# Fitting a nanobody to a FeoA-like protein

How does a binder cover a hydrophobic patch while satisfying the charges around it? Burying leucine and isoleucine is generally favorable, but taking water away from nearby lysine, arginine or aspartate has a cost unless they find partners. This site on a ferrous iron transporter FeoA-like domain-containing protein, from the Asgard group, poses both problems. All structures and binding effects described here are computed, not measured.

Target sequence: MKQLLLLIDIDENKIVLVKEISAGYKAQRFLADLGIHEGERIRVTKNDVGPVIVEVKGTRVAIGRGLAIKVKVLLEE

Starting nanobody (VHH): QVQLQESGGGLVQPGGSLRLSCAASGTGYTLNNMGWYRQAPGKERELVASIDSDNDTIYAESVEGRFTISRDNVKNTLYLQMNSLKPEDTAMYYCRDFDTRSWGQGTQVTVSS

In silico complex, binder last:
């Protein structure tokens, strides 16, 4: 059973599938240029007080919380 | 640390409406990135709606067009207006502060004929 959540809510060391990015074109392009788009799997490496840090294709990316709340993800086991 | 208190739940017939409230308390606290989750019996907690600091909103597909999330920073209160309620909307509804990672205690919504 897969759980629909927001990226801002994902605990560290979890892998999620990006389901939808509900943000404007500019933000979607920014994320896509970093390899973050619908269908991509990413791993949350840090999610505490500051930006959400993810790993996508071996690269660490910092995603501000205002953008992380706009990324729908599915939590994969 | 912020304290979140939900209210407004209850028993309602299908097609009815409810408005949930989530009052936030804490010195100097202002509502920012907020959301509503729900958990039906035997299911995982799921996102219902979220609202960010710019008032941009996201809804679960199952509630879009029927529910409206809003925020009143004068009253430090988050709302969920629920219209055209269906039996499948029956759940415990929780307020979520995404920045402090805080949950409220929940308020029960039961939609039954």
């Amino acid at each position: 059973m897969k759980q629909l959540l927001l990226l801002i809510d994902i605990d560290e060391n979890k892998i999620v599938l990006v389901k939808e990015i509900s943000a404007g074109y500019k933000a979607q392009r920014f994320l896509a240029d970093l390899g973050i788009h619908e269908g991509e799997r990413i791993r949350v490496t840090k999610n505490d007080v500051g930006p959400v840090i993810v790993e996508v294709k071996g690269t660490r990316v910092a995603i501000g919380r205002g953008l992380a709340i706009k990324v729908k993800v599915l939590l994969e086991e | 640390q912020v304290q979140l208190q939900e209210s407004g739940g209850g028993l309602v017939q299908p097609g009815g409406s409810l408005r949930l409230s989530c009052a936030a308390s804490g010195t100097g606290y202002t509502l920012n990135n907020m959301g509503w989750y729900r958990q039906a019996p035997g299911k995982e907690r799921e996102l219902v709606a979220s609202i960010d600091s710019d008032n941009d909103t996201i809804y679960a597909e199952s509630v879009e067009g029927r529910f409206t999330i809003s925020r009143d920073n004068v009253k430090n209160t988050l709302y969920l207006q629920m219209n055209s309620l269906k039996p499948e909307d029956t759940a415990m509804y929780y307020c979520r502060d995404f920045d402090t990672r805080s949950w409220g205690q929940g308020t029960q919504v039961t939609v039954s004929s």

Numbering runs sequentially along each chain and follows no antibody scheme. Each trial mutates the incumbent, the best binder so far, and is compared with it. CDR1, CDR2 and CDR3 are the binder's variable loops.

## The hydrophobic patch and its rim

Trial 1 puts glycine in place of Met34 and tyrosine in place of both Asp52 and Phe98. Met34 grazes target Ile69, while Asp52 rests against it and forms a salt bridge with target Lys70. Phe98 covers target Leu6, Ile8, Asp9 and Ile69. How do these mutations change affinity?

Prediction: They probably raise it, and all three carry forward. Tyr52 lies against target Ile69 and Lys70 and hydrogen-bonds to the Ile69 backbone, while binder Asp54 picks up a salt bridge to Lys70. Tyr98 retains contact with target Leu6 and Ile69 and a backbone hydrogen bond to Arg65. The binder's framework gains packing, although its Asp99 and Arg101 lose salt bridges. No single mutation can be credited.

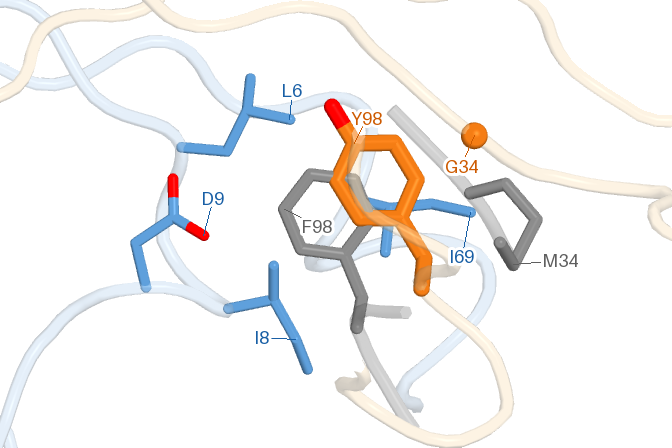
Tyrosine in place of Phe98 and glycine in place of Met34, with old side chains gray, new ones orange, and target Leu6, Ile8, Asp9 and Ile69 blue. The close-ups each come from a single predicted structure, whose polar contacts are dashed; the text goes by what most predictions agree on, which may be fewer bonds.

Trial 2 puts aspartate in place of Asn55, a CDR2 residue with no lasting target contact. Is the binder expected to be weaker or stronger?

Prediction: Neither, so the incumbent stays. Asp55 also finds no partner, which may be why the added charge matters little.

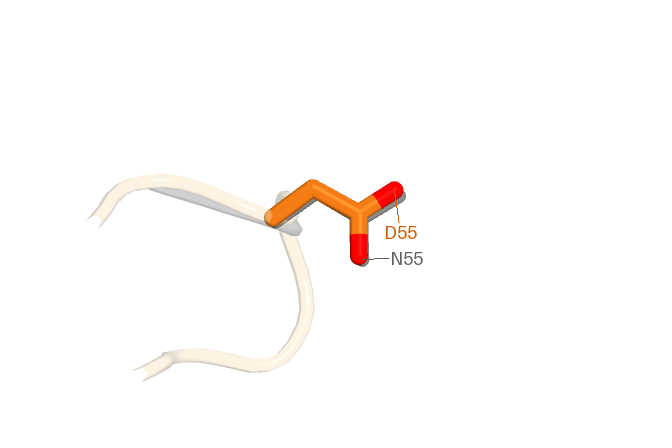
Aspartate in place of Asn55, with no target residue near enough to draw.

Trial 3 puts tyrosine in place of Asp56, which pairs with target Lys70 from CDR2. What does this do to affinity?

Prediction: It lowers it sharply, and the variant has no reliable placement on the target. The lost charge pair, the bulky ring or both may be responsible.

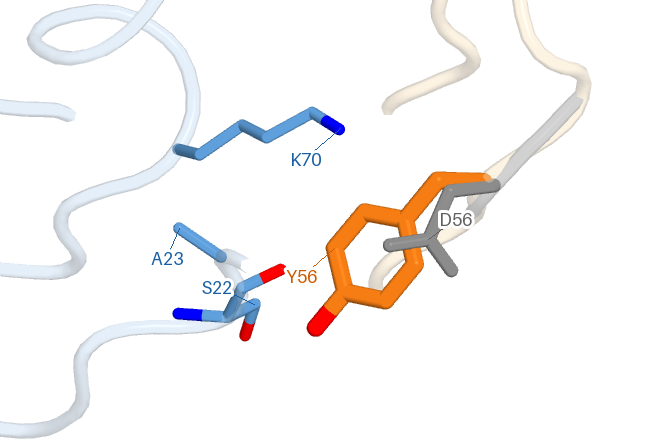
Tyrosine in place of Asp56, overlaid on the earlier pose beside target Ser22, Ala23 and Lys70.

Trial 4 combines aspartate in place of Asn55, phenylalanine in place of Tyr59 and glutamine in place of Arg101. Asn55 has no steady partner, and Tyr59 makes a backbone hydrogen bond to target Lys72. In CDR3, Arg101 now touches target Ile8 and hydrogen-bonds to Asn47 and the Asp48 backbone, but sits near the target's positive Arg65. Do these mutations loosen the binder's hold?

Prediction: No, the hold becomes firmer, and this variant is the new incumbent. Phe59 keeps the backbone bond, Asp55 remains unpartnered, and Gln101 only brushes target Ile8 and Arg65. Relief of charge repulsion is a plausible reason, though this trial does not isolate it.

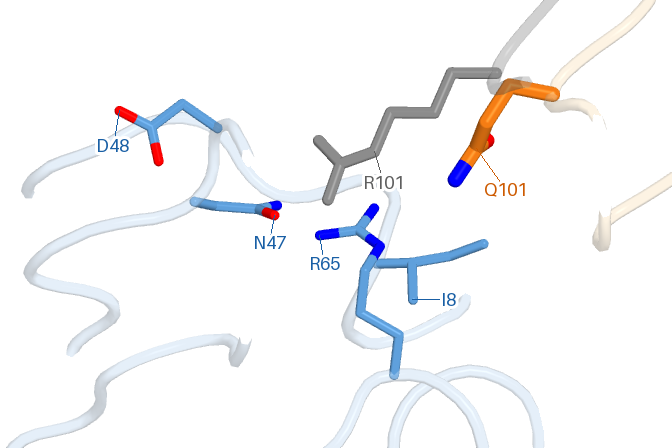
Glutamine in place of Arg101, with target Ile8, Asn47, Asp48 and Arg65.

## CDR2 and the target surface around Ile69 and Lys70

Trial 5 puts lysine in place of Asn33, valine in place of Ser50 and glutamate in place of Asp54. Asn33, in CDR1, rests on target Ile69, Ser50 skims target Leu6, and Asp54 pairs with target Lys70. What is the consequence for binding?

Prediction: Greatly reduced binding, with no convincing complex. All three side chains grow, so crowding is possible, but their effects cannot be separated.

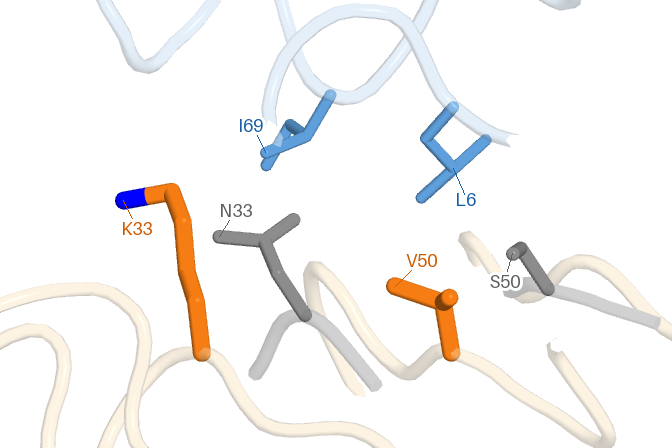
Lysine in place of Asn33 and valine in place of Ser50, with target Leu6 and Ile69.

Trial 6 puts tryptophan in place of Tyr52, histidine in place of Asp56 and tyrosine in place of Gln101. Tyr52 engages target Ile69 and Lys70, Asp56 pairs with that lysine, and Gln101 grazes target Ile8 and Arg65. How does affinity change?

Prediction: It probably falls steeply. No dependable arrangement emerges, so contacts cannot show which of the larger side chains is at fault.

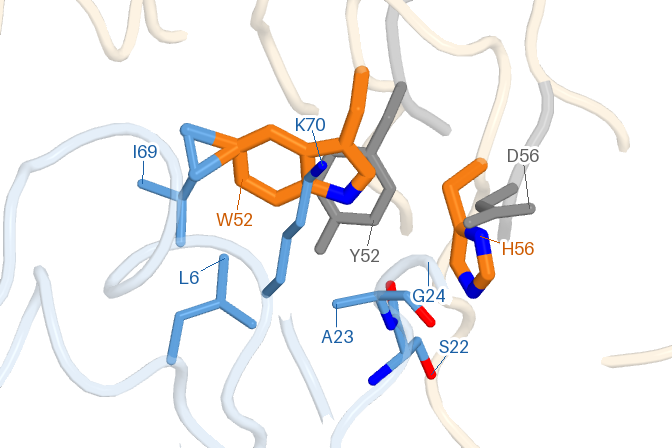
Tryptophan in place of Tyr52 and histidine in place of Asp56, with target Leu6, Ser22, Ile69 and Lys70.

Trial 7 puts leucine in place of Tyr52, whose ring lies against target Ile69 and Lys70. Is the binder expected to be weaker or stronger?

Prediction: Much weaker, and its position on the target becomes uncertain. Leucine has neither ring nor hydroxyl, suggesting that hydrophobicity alone is insufficient here.

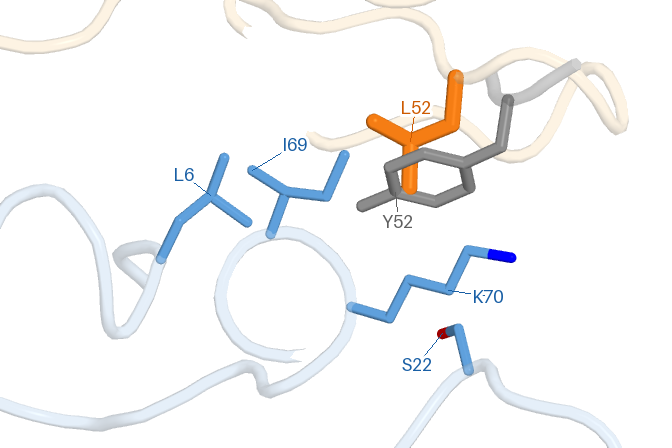
Leucine in place of Tyr52, with target Leu6, Ser22, Ile69 and Lys70.

Trial 8 puts glycine in place of Ser50, asparagine in place of Tyr52 and isoleucine in place of Asp54. The old residues respectively skim Leu6, engage Ile69 and Lys70, and pair with Lys70 on the target. What does this do to affinity?

Prediction: It lowers it greatly, leaving no well-defined complex. Losing the ring and a negative charge together may leave target Lys70 poorly matched.

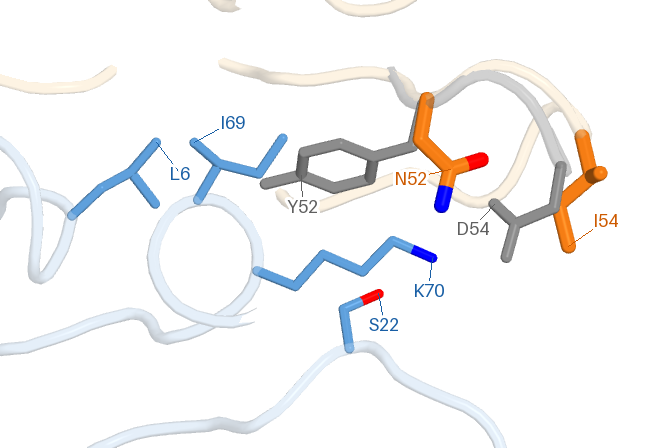
Asparagine in place of Tyr52 and isoleucine in place of Asp54, overlaid on the earlier pose with target Leu6, Ser22, Ile69 and Lys70.

Trial 9 puts leucine in place of Phe59, which makes a backbone hydrogen bond to target Lys72. Does this reduce the binder's hold?

Prediction: Yes, the hold is reduced, and the incumbent stays. Leu59 keeps the same bond, so the contacts do not explain the loss.

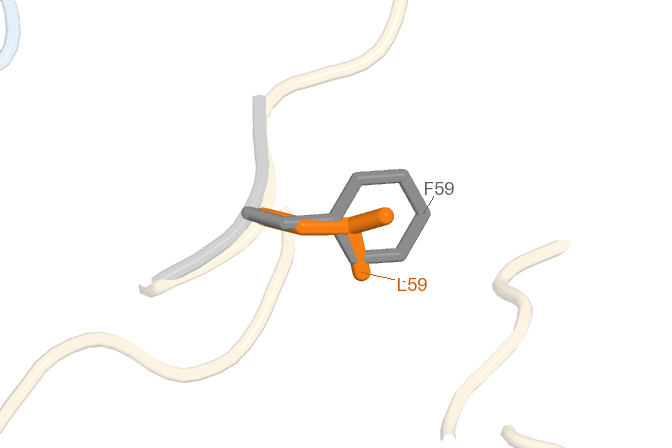
Leucine in place of Phe59, with no target residue near enough to draw.

Trial 10 puts phenylalanine in place of Tyr52, which covers target Ile69 and Lys70 and hydrogen-bonds to the Ile69 backbone. What is the consequence for binding?

Prediction: Greatly reduced binding, without a trustworthy placement. Only the hydroxyl is removed, which suggests that its hydrogen bond helps anchor the loop. Leucine at this position lacks the same group.

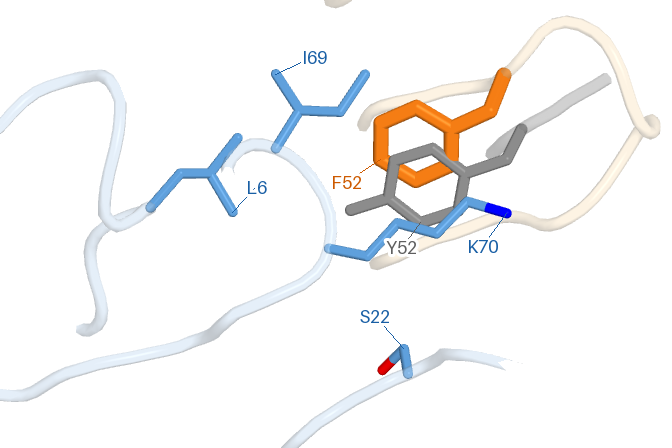
Phenylalanine in place of Tyr52, with target Leu6, Ser22, Ile69 and Lys70.

Trial 11 puts leucine in place of Ser50, which lightly touches target Leu6. How does this change affinity?

Prediction: It probably lowers it a great deal, and no clear binding geometry remains. Despite the hydrophobic neighbor, there may be too little room for leucine, or serine's hydroxyl may support the local structure.

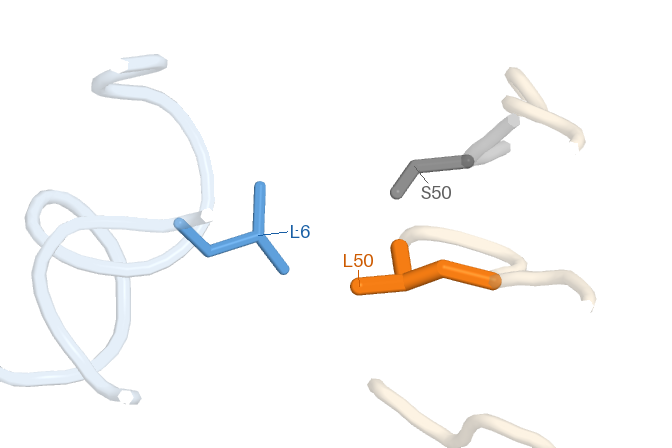
Leucine in place of Ser50, with target Leu6.

Trial 12 puts tryptophan in place of Tyr52 and glutamate in place of Asp54. Both old residues contact target Lys70, and Tyr52 also bonds to the backbone of target Ile69. Is the binder expected to be weaker or stronger?

Prediction: Far weaker, with no credible complex. Aromatic character and charge are preserved, so exact reach and geometry probably matter at one or both positions.

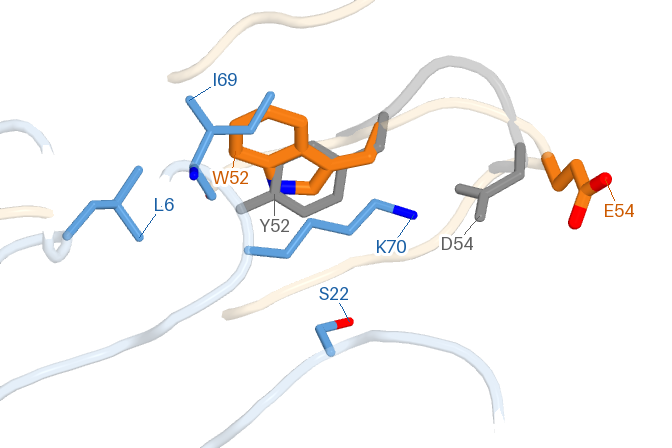
Tryptophan in place of Tyr52 and glutamate in place of Asp54, overlaid on the earlier pose with target Leu6, Ser22, Ile69 and Lys70.

## CDR3 and the target surface around Ile8 and Arg65

Trial 13, still starting from the trial 4 incumbent, puts glutamate in place of Gln101, which brushes target Ile8 and Arg65. What does this do to affinity?

Prediction: It raises it, and the mutation carries forward. Glu101 forms a salt bridge with target Arg65. Glutamate and glutamine are nearly the same size, so charge is the likely cause. This also fits the earlier gain when arginine was removed here.

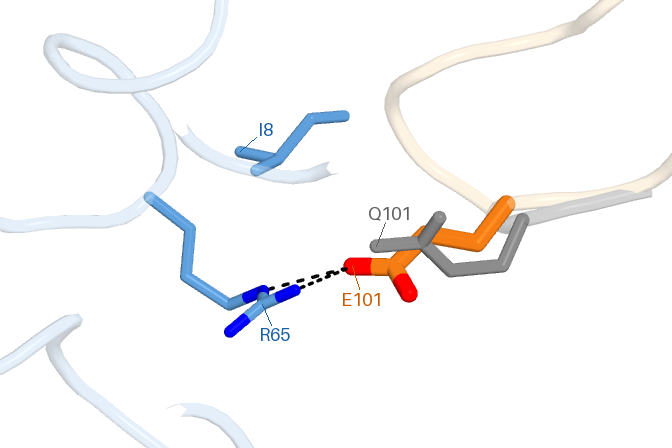
Glutamate in place of Gln101, with target Ile8 and Arg65.

Trial 14 puts methionine in place of Tyr98, which sits against target Leu6 and Ile69. Does this loosen the binder's hold?

Prediction: Yes, severely, and the binder cannot be placed with confidence. A flexible chain probably covers this patch less well than a broad, rigid ring.

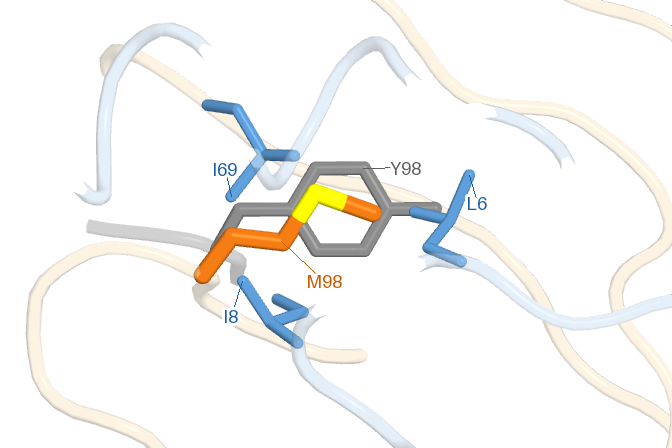
Methionine in place of Tyr98, with target Leu6, Ile8 and Ile69.

Trial 15 puts valine in place of Tyr52, lysine in place of Asp56 and arginine in place of Tyr98. Both tyrosines contact target Ile69, while Asp56 in this incumbent only grazes target Ser22. What is the consequence for binding?

Prediction: Greatly reduced binding, with no settled arrangement. Losing both rings is a likely cause, and new positive charges near the target's own may add to it.

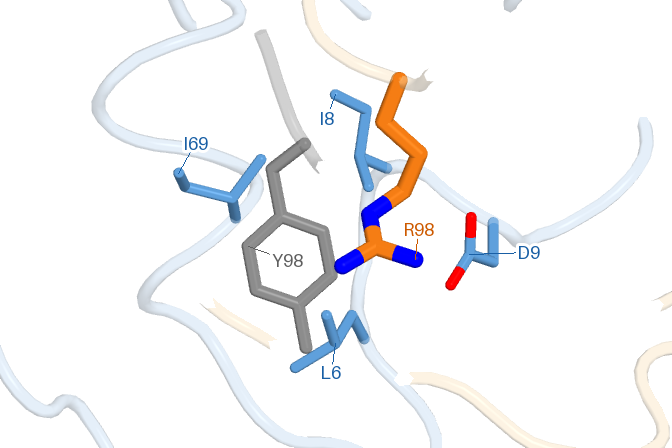
Arginine in place of Tyr98, with target Leu6, Ile8, Asp9 and Ile69.

## The edges of the interface

Trial 16 puts glycine in place of Asp56 and leucine in place of Phe59. Asp56 skims target Ser22, and Phe59 makes the backbone hydrogen bond to target Lys72. How does the pair change affinity?

Prediction: It probably raises it, and both mutations join the incumbent. The contacts at both positions are unchanged and offer no explanation. Leu59 alone was unfavorable in an earlier incumbent, so glycine may help by letting the loop relax, but it is never tested alone.

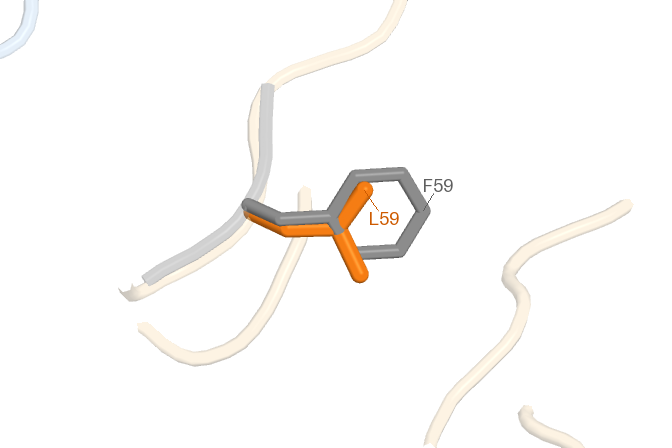
Leucine in place of Phe59, with no target residue close enough to show.

Trial 17 puts asparagine in place of Asp54, isoleucine in place of Leu59 and aspartate in place of Arg96. Asp54 and Arg96 form salt bridges with target Lys70 and Asp9 respectively, and Leu59 has the backbone bond to target Lys72. Is the binder expected to be weaker or stronger?

Prediction: Much weaker, with no reliable complex. Removing both charge pairs and setting an acid beside target Asp9 could explain this, though no mutation is isolated.

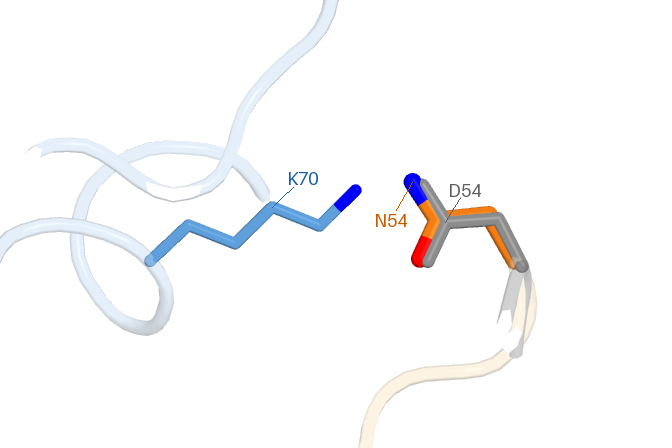
Asparagine in place of Asp54, overlaid on the earlier pose with target Lys70.

Trial 18 puts threonine in place of Asn33, phenylalanine in place of Ser50 and leucine in place of Glu101. The old residues respectively rest on Ile69, graze Leu6 and pair with Arg65 on the target. What does this do to affinity?

Prediction: It lowers it sharply, and the binding geometry is unresolved. Bulk at position 50 and lost charge at 101 are both plausible causes, given the earlier single mutations.

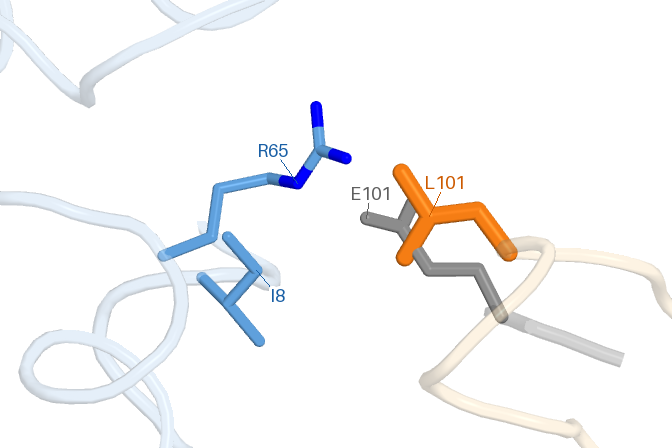
Leucine in place of Glu101, with target Ile8 and Arg65.

## The whole interface

The best design comes from trial 16 and is predicted to bind far better than the start, with a confidently modelled interface. It carries Gly34, Tyr52, Asp55, Gly56, Leu59, Tyr98 and Glu101.

Final sequence: QVQLQESGGGLVQPGGSLRLSCAASGTGYTLNNGGWYRQAPGKERELVASIYSDDGTILAESVEGRFTISRDNVKNTLYLQMNSLKPEDTAMYYCRDYDTESWGQGTQVTVSS

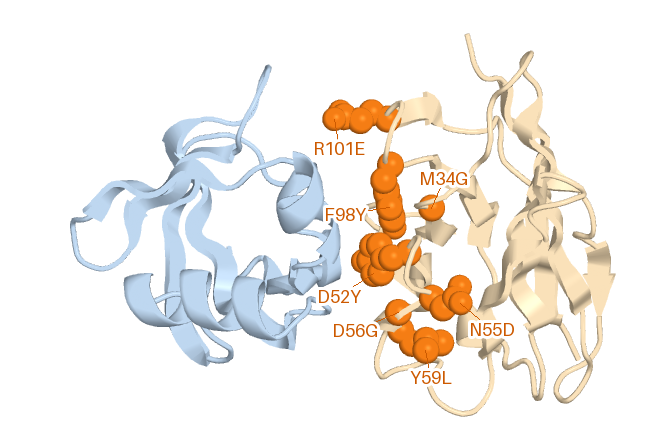
The final complex, with the target pale blue, the binder pale orange and the side chains that differ from the start as orange spheres.

At the center, the predictions favor tyrosines around target Ile69. Binder position 52 appears to need the hydroxyl that reaches the target backbone, while position 98 favors a ring over target Leu6 and Ile69.

Around them, the predictions favor complementary charges: binder Glu101 with target Arg65, Asp54 with target Lys70, and Arg96 with target Asp9. Only the first is tested by a single mutation. Unmutated binder residues also carry the modelled interface, including Tyr37 on target Asp9, Leu47 along target Leu4 to Leu6, and Ile58 and Glu61 at target Lys72.

The predictions favor keeping serine at binder position 50 and accept glycine at 56 alongside leucine at 59. They argue against bulk at 50 or 56, replacing either central tyrosine with a merely hydrophobic side chain, and placing like charges opposite the target's charged rim.